Q: The target is a bacterial plasmid stabilization protein: MGEKFIEFHPAALEEAEAARDWYAERSLVASKAFVSELIHAVEQLVEAPMRRPQYDADTRRYVFSRFPFSLIYRILGKKIQIVAVAHTKRKPQYWRDR

The starting nanobody, numbered sequentially along its chain, is: QVQLVESGGALVQPGGSLRLSCAASGFGFSILRMSWYRQAPGKEREWVAAIVDDEVSNSYEDSVKGRFTISRDDARNTVYLQMNSLKPEDTAVYYCARLRRHRRKFLRYWGQGTQVTVSS

Predicted structure:
């Protein structure tokens, strides 16, 4: 088993940064907690990308425990592509063209 | 360039304590998170504890909360795992790992592991 890695789609990284900044304008503590949970999620996906349930035909979903966000991702061999850092109130599958 | 070396594993009695060390050598890219994992014979590797590079907050797997403490010494580029009230089910090879970021990519690097055995 070769080394797996995470790669964010540029739009997903922008979503993560926007969420971080939104929390920072309101609470630095909340912003740091969001980033910490995001980093924890990334490590969990590198460790066991197939442990999380399929969401649609080619994606899986990691649901955050303390924030209303999910990581939507695909497994492409050794690459695990994060296609969205999706707020729970966003329309389902808005990432489908990524 | 970056190498991770775990040390401190030993044979201890139930209820005993150990301190594991994970020393990093070399210079590299940004390090986001340092973690301890363990793998018992015949079982899947499991996450144990983590410390984020730019925060002091720590996280732990439920079965080790209150017994294990992760900490770091930035001057020595070393992360520690203090293990108290050890139980036979803590027997495993303990590995440290570092999560690194370069632009949009995140990679994890591993040490070679140190054996902890809890037995009478």
């Amino acid at each position: 088993m070769g080394e797996k890695f995470i790669e964010f789609h540029p739009a997903a990284l922008e979503e993560a940064e926007a969420a971080r900044d939104w929390y920072a304008e309101r609470s630095l503590v909340a912003s740091k907690a969001f980033v910490s949970e995001l980093i924890h999620a990334v490590e969990q996906l590198v460790e066991a990308p197939m442990r999380r349930p399929q969401y649609d035909a080619d994606t899986r979903r990691y649901v955050f425990s303390r924030f209303p966000f999910s990581l939507i991702y695909r497994i492409l061999g050794k690459k695990i592509q994060i296609v969205a850092v999706a707020h729970t109130k966003r329309k389902p599958q808005y990432w489908r063209d990524r | 360039q970056v190498q991770l070396v775990e040390s401190g594993g030993a044979l201890v009695q139930p209820g005993g304590s150990l301190r594991l060390s994970c020393a990093a050598s070399g210079f590299g890219f940004s390090i986001l998170r340092m973690s301890w994992y363990r793998q018992a014979p015949g079982k899947e590797r499991e996450w144990v504890a983590a410390i984020v590079d730019d925060e002091v907050s720590n996280s732990y797997e439920d079965s080790v909360k209150g017994r294990f403490t992760i900490s770091r010494d930035d001057a020595r580029n070393t992360v520690y795992l203090q293990m108290n009230s050890l139980k036979p089910e803590d027997t495993a090879v303990y590995y440290c790992a570092r999560l690194r970021r370069h632009r949009r990519k995140f990679l994890r690097y591993w040490g070679q592991g140190t054996q902890v055995t809890v037995s009478s």

A: Every structure and binding outcome here is predicted by modelling rather than measured.

Q: The first round puts leucine in place of the binder's Arg101, which grazes target Leu13 and Glu17, and histidine in place of Tyr109, which has no steady contact. What happens?

A: The pair is predicted to impair binding severely. Neither new residue engages the target, and binder Leu99 and Leu107 lose their packing. The old residues may help shape their loop, CDR3.

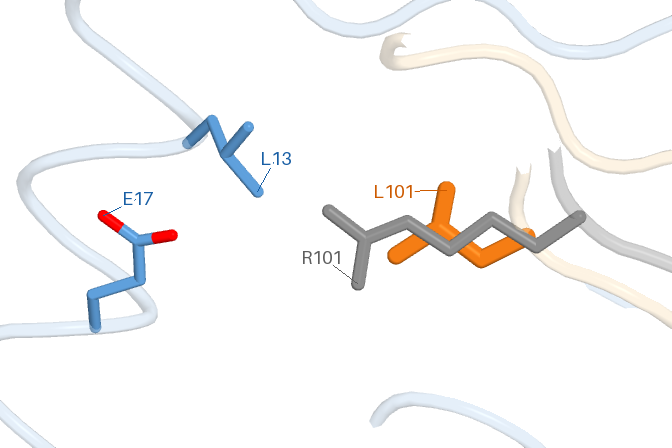
Leucine (orange) in place of Arg101 (gray), with target Leu13 and Glu17 (blue). Throughout, dashed lines are the polar contacts of just the one model drawn; the description keeps to bonds found in a majority of the models.

Q: What about glutamine in place of Arg104, phenylalanine in place of Lys105 and isoleucine in place of Leu107? On the target, Arg104 salt-bridges Glu7 and touches Phe8, Pro10 and Leu13; Lys105 lies against Phe5 and Glu7, and Leu107 against Phe5.

A: Predicted binding barely moves, so the start remains the incumbent. Gln104 keeps a backbone hydrogen bond to target Phe8, Phe105 packs as lysine does, and Ile107 only brushes Phe5. The salt bridge looks dispensable.

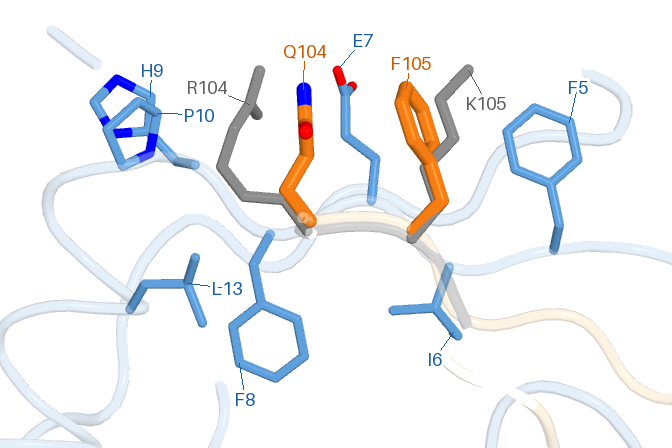
Glutamine and phenylalanine in place of Arg104 and Lys105, with target Phe5, Glu7 and Phe8.

Q: And threonine in place of Glu55, which lacks steady contact, with leucine in place of Arg108, which lies against target Glu43, Val46 and Glu47 and salt-bridges the last?

A: This is predicted to improve binding greatly and becomes the incumbent. Leu108 covers the same residues without the bridge. Binder Tyr37 gains a hydrogen bond to target Gln44, and binder Trp110 reaches Glu47. Leucine may fit this helix more snugly, though neither change is tested alone.

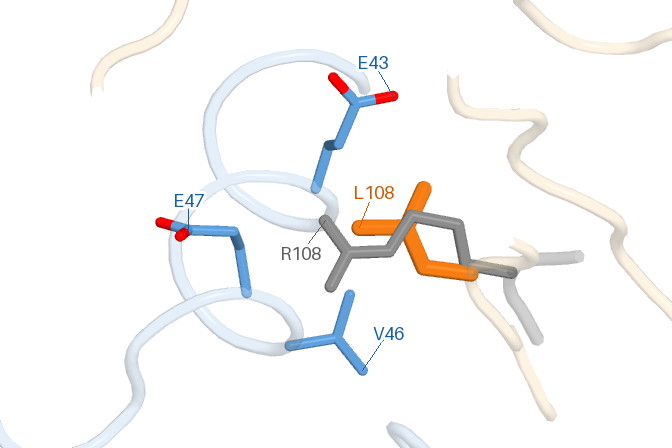
Leucine in place of Arg108, with target Glu43, Val46 and Glu47.

Q: Next come valine in place of Leu32, tyrosine in place of Arg33 and serine in place of the noncontacting Thr55. Leu32 and Arg33 touch target Ile39; Arg33 also hydrogen-bonds to His40 and salt-bridges Glu43.

A: Together they are predicted to impair binding sharply. Tyr33 retains the packing and hydrogen bond but loses the bridge, while Val32 scarcely reaches Ile39. The missing positive charge is a plausible cause.

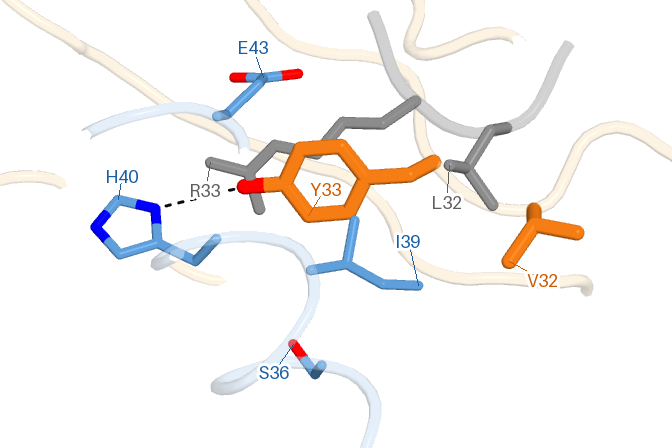
Tyrosine and valine in place of Arg33 and Leu32, with target Ile39, His40 and Glu43.

Q: How about aspartate in place of Val52 and isoleucine in place of Ser57, two CDR2 positions without steady contacts?

A: Expected binding stays level, and neither is kept. Asp52 hydrogen-bonds to target Ser36, and Ile57 meets target Lys32 and Ser36, apparently for no net gain.

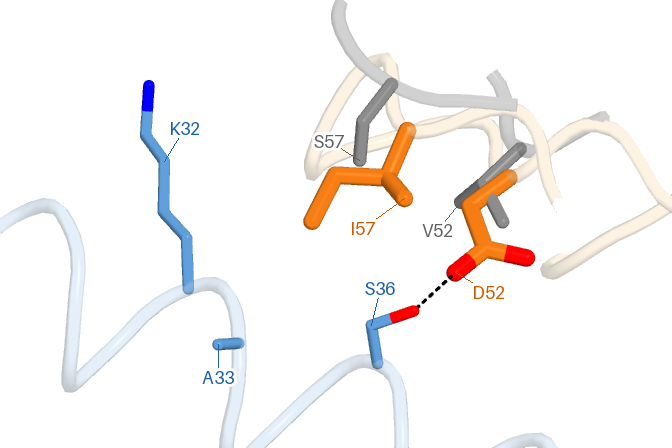
Isoleucine and aspartate in place of Ser57 and Val52, with target Lys32 and Ser36.

Q: Suppose glutamate goes in place of Arg33, aspartate in place of Arg104 and isoleucine in place of Phe106. The arginines pair with target Glu43 and Glu7, while Phe106 nestles against target Ile6, Phe8 and Val42.

A: That is predicted to impair binding heavily, and no reliable bound arrangement emerges. Acids facing acids probably repel, and losing the ring may add to the cost.

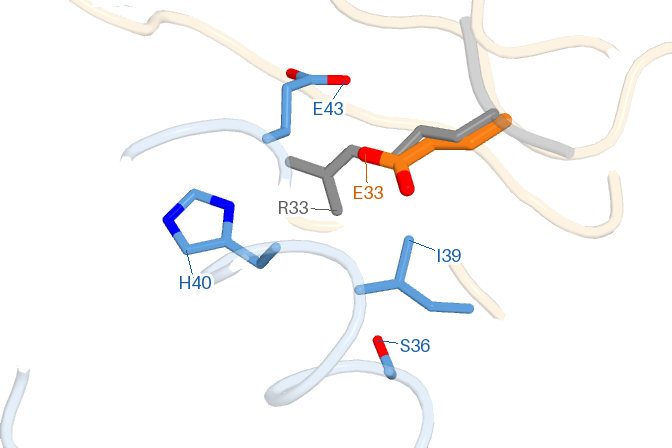
Glutamate in place of Arg33, overlaid on the earlier design's pose, with target His40 and Glu43.

Q: What of asparagine in place of Arg104 and isoleucine in place of Lys105, both touching the target strand around Glu7?

A: The prediction is essentially unchanged, so the incumbent stays. Asn104 preserves the hydrogen bonds to target Phe8's backbone, and Ile105 rests on Phe5 and Glu7, which may be all these positions need.

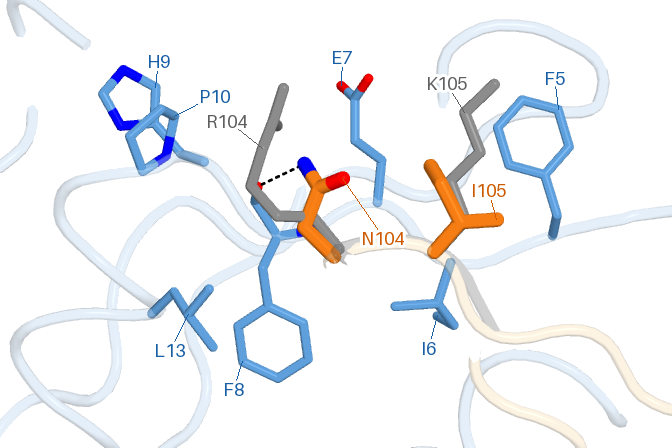
Asparagine and isoleucine in place of Arg104 and Lys105, with target Phe5, Glu7 and Phe8.

Q: Another round puts isoleucine in place of Phe106, which touches target Ile6, Phe8 and Val42, and tryptophan in place of Leu108, against target Glu43, Val46 and Glu47.

A: These changes are predicted to impair binding greatly. Ile106 keeps its backbone bond to Ile6 but stops packing there. Trp108 retains leucine's partners, yet binder Trp110 loses Glu47. One side chain may be too small, the other too bulky.

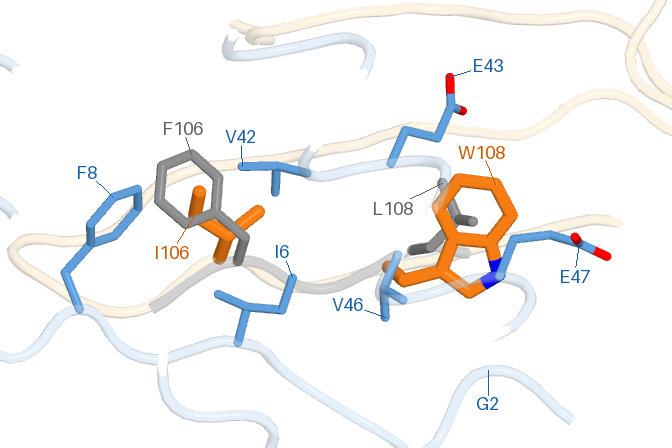
Tryptophan and isoleucine in place of Leu108 and Phe106, with target Ile6, Phe8, Val42 and Val46.

Q: And isoleucine in place of Leu32, against target Ile39, with alanine in place of Leu99, against target Glu43?

A: Modelled binding is much impaired. Ile32 still meets Ile39, but Ala99 hardly reaches Glu43, and binder Leu108 loses target Glu47. Alanine may leave a gap beside the helix.

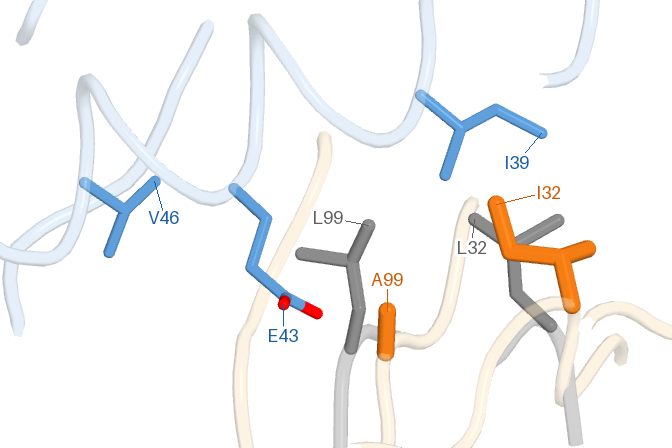
Alanine and isoleucine in place of Leu99 and Leu32, with target Ile39, Glu43 and Val46.

Q: What about lysine in place of both Ser35, which hydrogen-bonds to target Glu43, and Leu108, which covers Glu43, Val46 and Glu47?

A: The lysines are predicted to impair binding badly. Lys35 salt-bridges Glu43, but binder Tyr37 loses its hold on that residue, and Lys108 merely skims target Glu3 and Val46. Matching charge apparently cannot replace close fit.

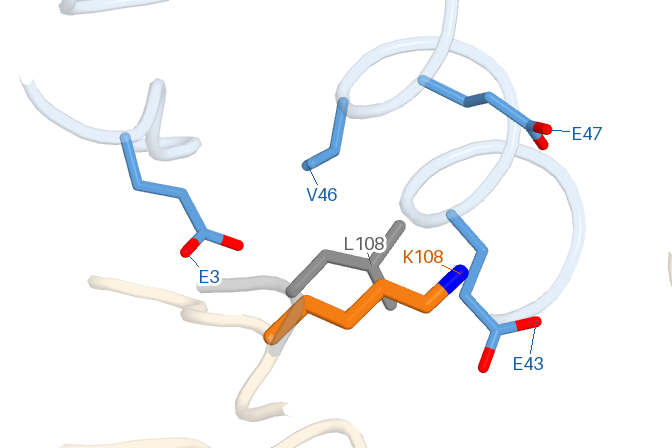
Lysine in place of Leu108, with target Glu3, Glu43, Val46 and Glu47.

Q: Now proline goes in place of the noncontacting Ile31, and asparagine in place of Arg104, which touches target Glu7, Phe8, Pro10 and Leu13.

A: Little difference is predicted, and neither carries forward. Pro31 makes no steady contact and Asn104 holds only Phe8's backbone, again suggesting that arginine's reach is optional.

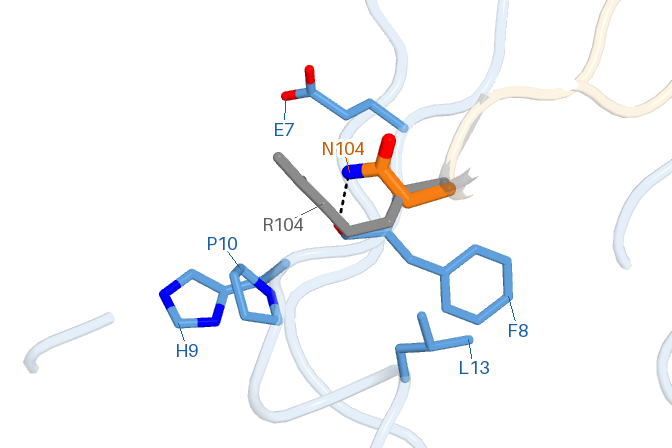
Asparagine in place of Arg104, with target Glu7, Phe8, Pro10 and Leu13.

Q: How about proline in place of Lys105 and aspartate in place of Leu107, both resting on target Phe5?

A: This pair is predicted to impair binding severely. The binder cannot be placed reliably, so contacts offer no explanation. Proline might distort the stretch that pairs with the target strand, and aspartate may suit an aromatic neighbor poorly.

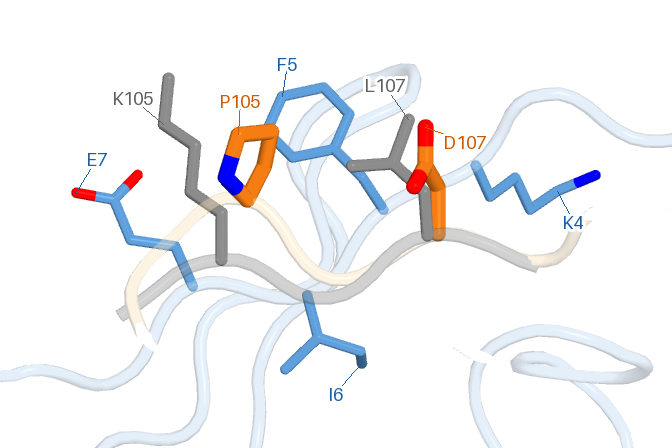
Proline and aspartate in place of Lys105 and Leu107, with target Lys4 through Glu7.

Q: And histidine in place of Ser35, the partner of target Glu43, with phenylalanine in place of Arg104, bonded to target Glu7 and Phe8?

A: A large impairment of binding is predicted, with no trustworthy model of the complex. Histidine could crowd Glu43, but either change might be responsible.

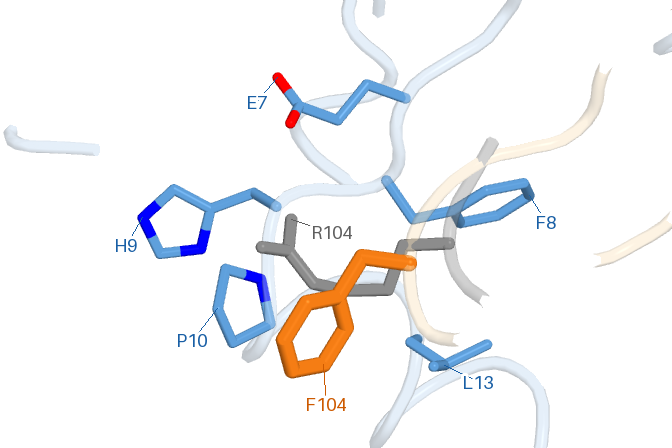
Phenylalanine in place of Arg104, with target Glu7, Phe8, Pro10 and Leu13.

Q: What follows from isoleucine in place of Lys105, on target Phe5 and Glu7, and glutamate in place of Leu108, on target Glu43, Val46 and Glu47?

A: They are predicted to impair binding strongly. Ile105 keeps both contacts, whereas Glu108 loses Val46 and Glu47 and sits close to Glu43. Repulsion and lost packing are the likely reasons.

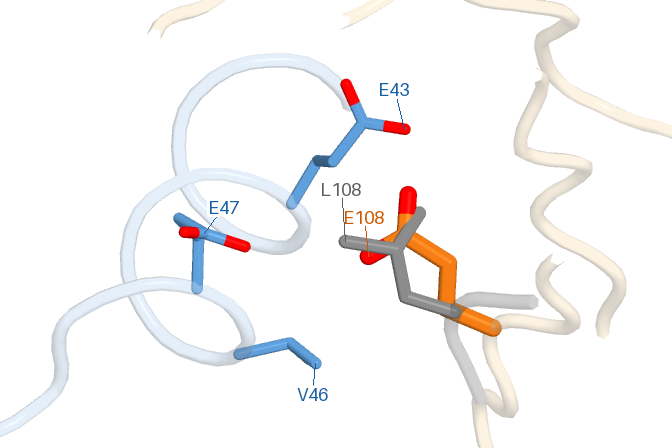
Glutamate in place of Leu108, with target Glu43, Val46 and Glu47.

Q: Consider asparagine in place of Arg104 and isoleucine in place of both Lys105 and Leu107, which together line target Phe5, Glu7 and Phe8.

A: Computed binding holds steady, as does the incumbent. Asn104 bonds to Phe8's backbone, Ile105 keeps its packing, and Ile107 lightly touches target Glu3, Lys4 and Phe5. These side chains seem fairly replaceable.

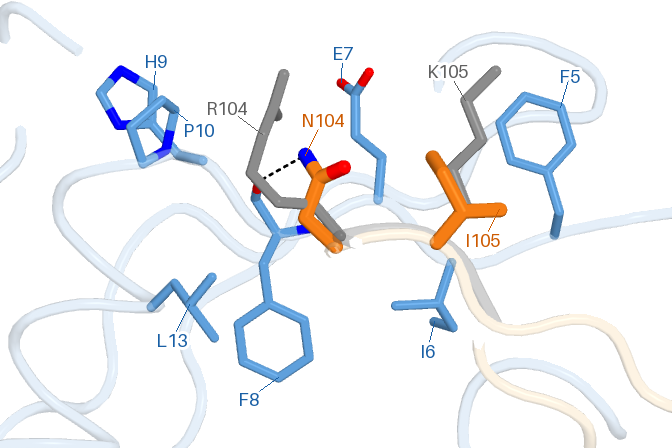
Asparagine and isoleucine in place of Arg104 and Lys105, with target Phe5 through Pro10.

Q: What about valine in place of Leu32, on target Ile39, alanine in place of the noncontacting Arg100, and isoleucine in place of Lys105, on target Phe5 and Glu7?

A: The trio is predicted to improve binding and joins the incumbent. Val32 only grazes Ile39, Ala100 has no steady partner, and Ile105 packs as before, so contacts do not explain the gain. Valine's presence here does suggest that Tyr33 is the costlier change in their shared round.

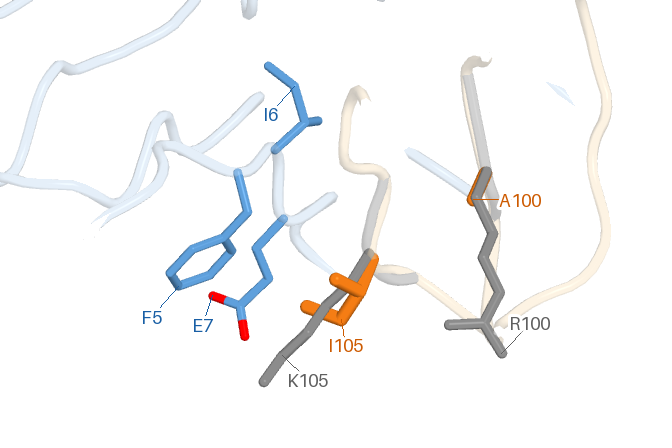
Isoleucine and alanine in place of Lys105 and Arg100, with target Phe5, Ile6 and Glu7.

Q: And asparagine in place of Arg104, now touching target Phe8, Pro10 and Leu13, with tyrosine in place of Leu107, now just brushing target Lys4 and Phe5?

A: Binding is predicted to stay much the same, so neither is kept. Asn104 maintains the backbone bonds and Tyr107 leans on Phe5, consistent with both positions being tolerant.

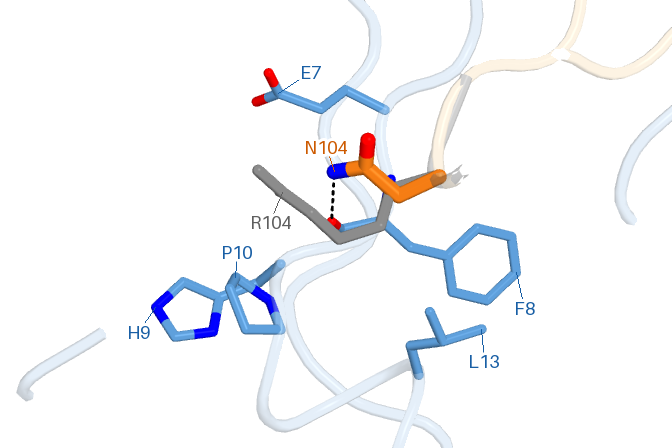
Asparagine in place of Arg104, with target Phe8, Pro10 and Leu13.

Q: Which design comes out best?

A: The incumbent, whose Val32, Thr55, Ala100, Ile105 and Leu108 together are predicted to improve binding greatly over the start: QVQLVESGGALVQPGGSLRLSCAASGFGFSIVRMSWYRQAPGKEREWVAAIVDDTVSNSYEDSVKGRFTISRDDARNTVYLQMNSLKPEDTAVYYCARLARHRRIFLLYWGQGTQVTVSS

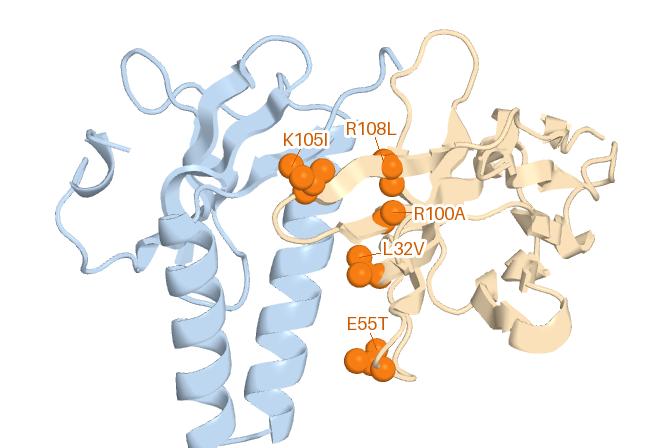
The final complex, with the target pale blue, the binder pale orange and changed side chains as orange spheres.

Q: What does this target want from a binder?

A: Because changes come in groups, individual preferences are inferences. Along the target's strand, the predictions favor backbone pairing from binder positions 104 and 106 to Phe8 and Ile6, with an aromatic Phe106 reaching target Val42. Binder positions 104, 105 and 107 accept several side chains.

Along the helix, they favor surrounding target Glu43 with the binder's positive Arg33, small Ser35, hydrogen-bonding Tyr37 and medium-sized hydrophobic Leu99 and Leu108. The binder's framework adds Trp47 against target His40, Arg45 and Trp110 against target Glu47, and Glu44 against target Arg51.

They disfavor designs that remove the positive charge at binder position 33, enlarge 35, shrink 99 or 106, put charge or bulk at 108, combine Pro105 with Asp107, or replace Arg101 and Tyr109 together.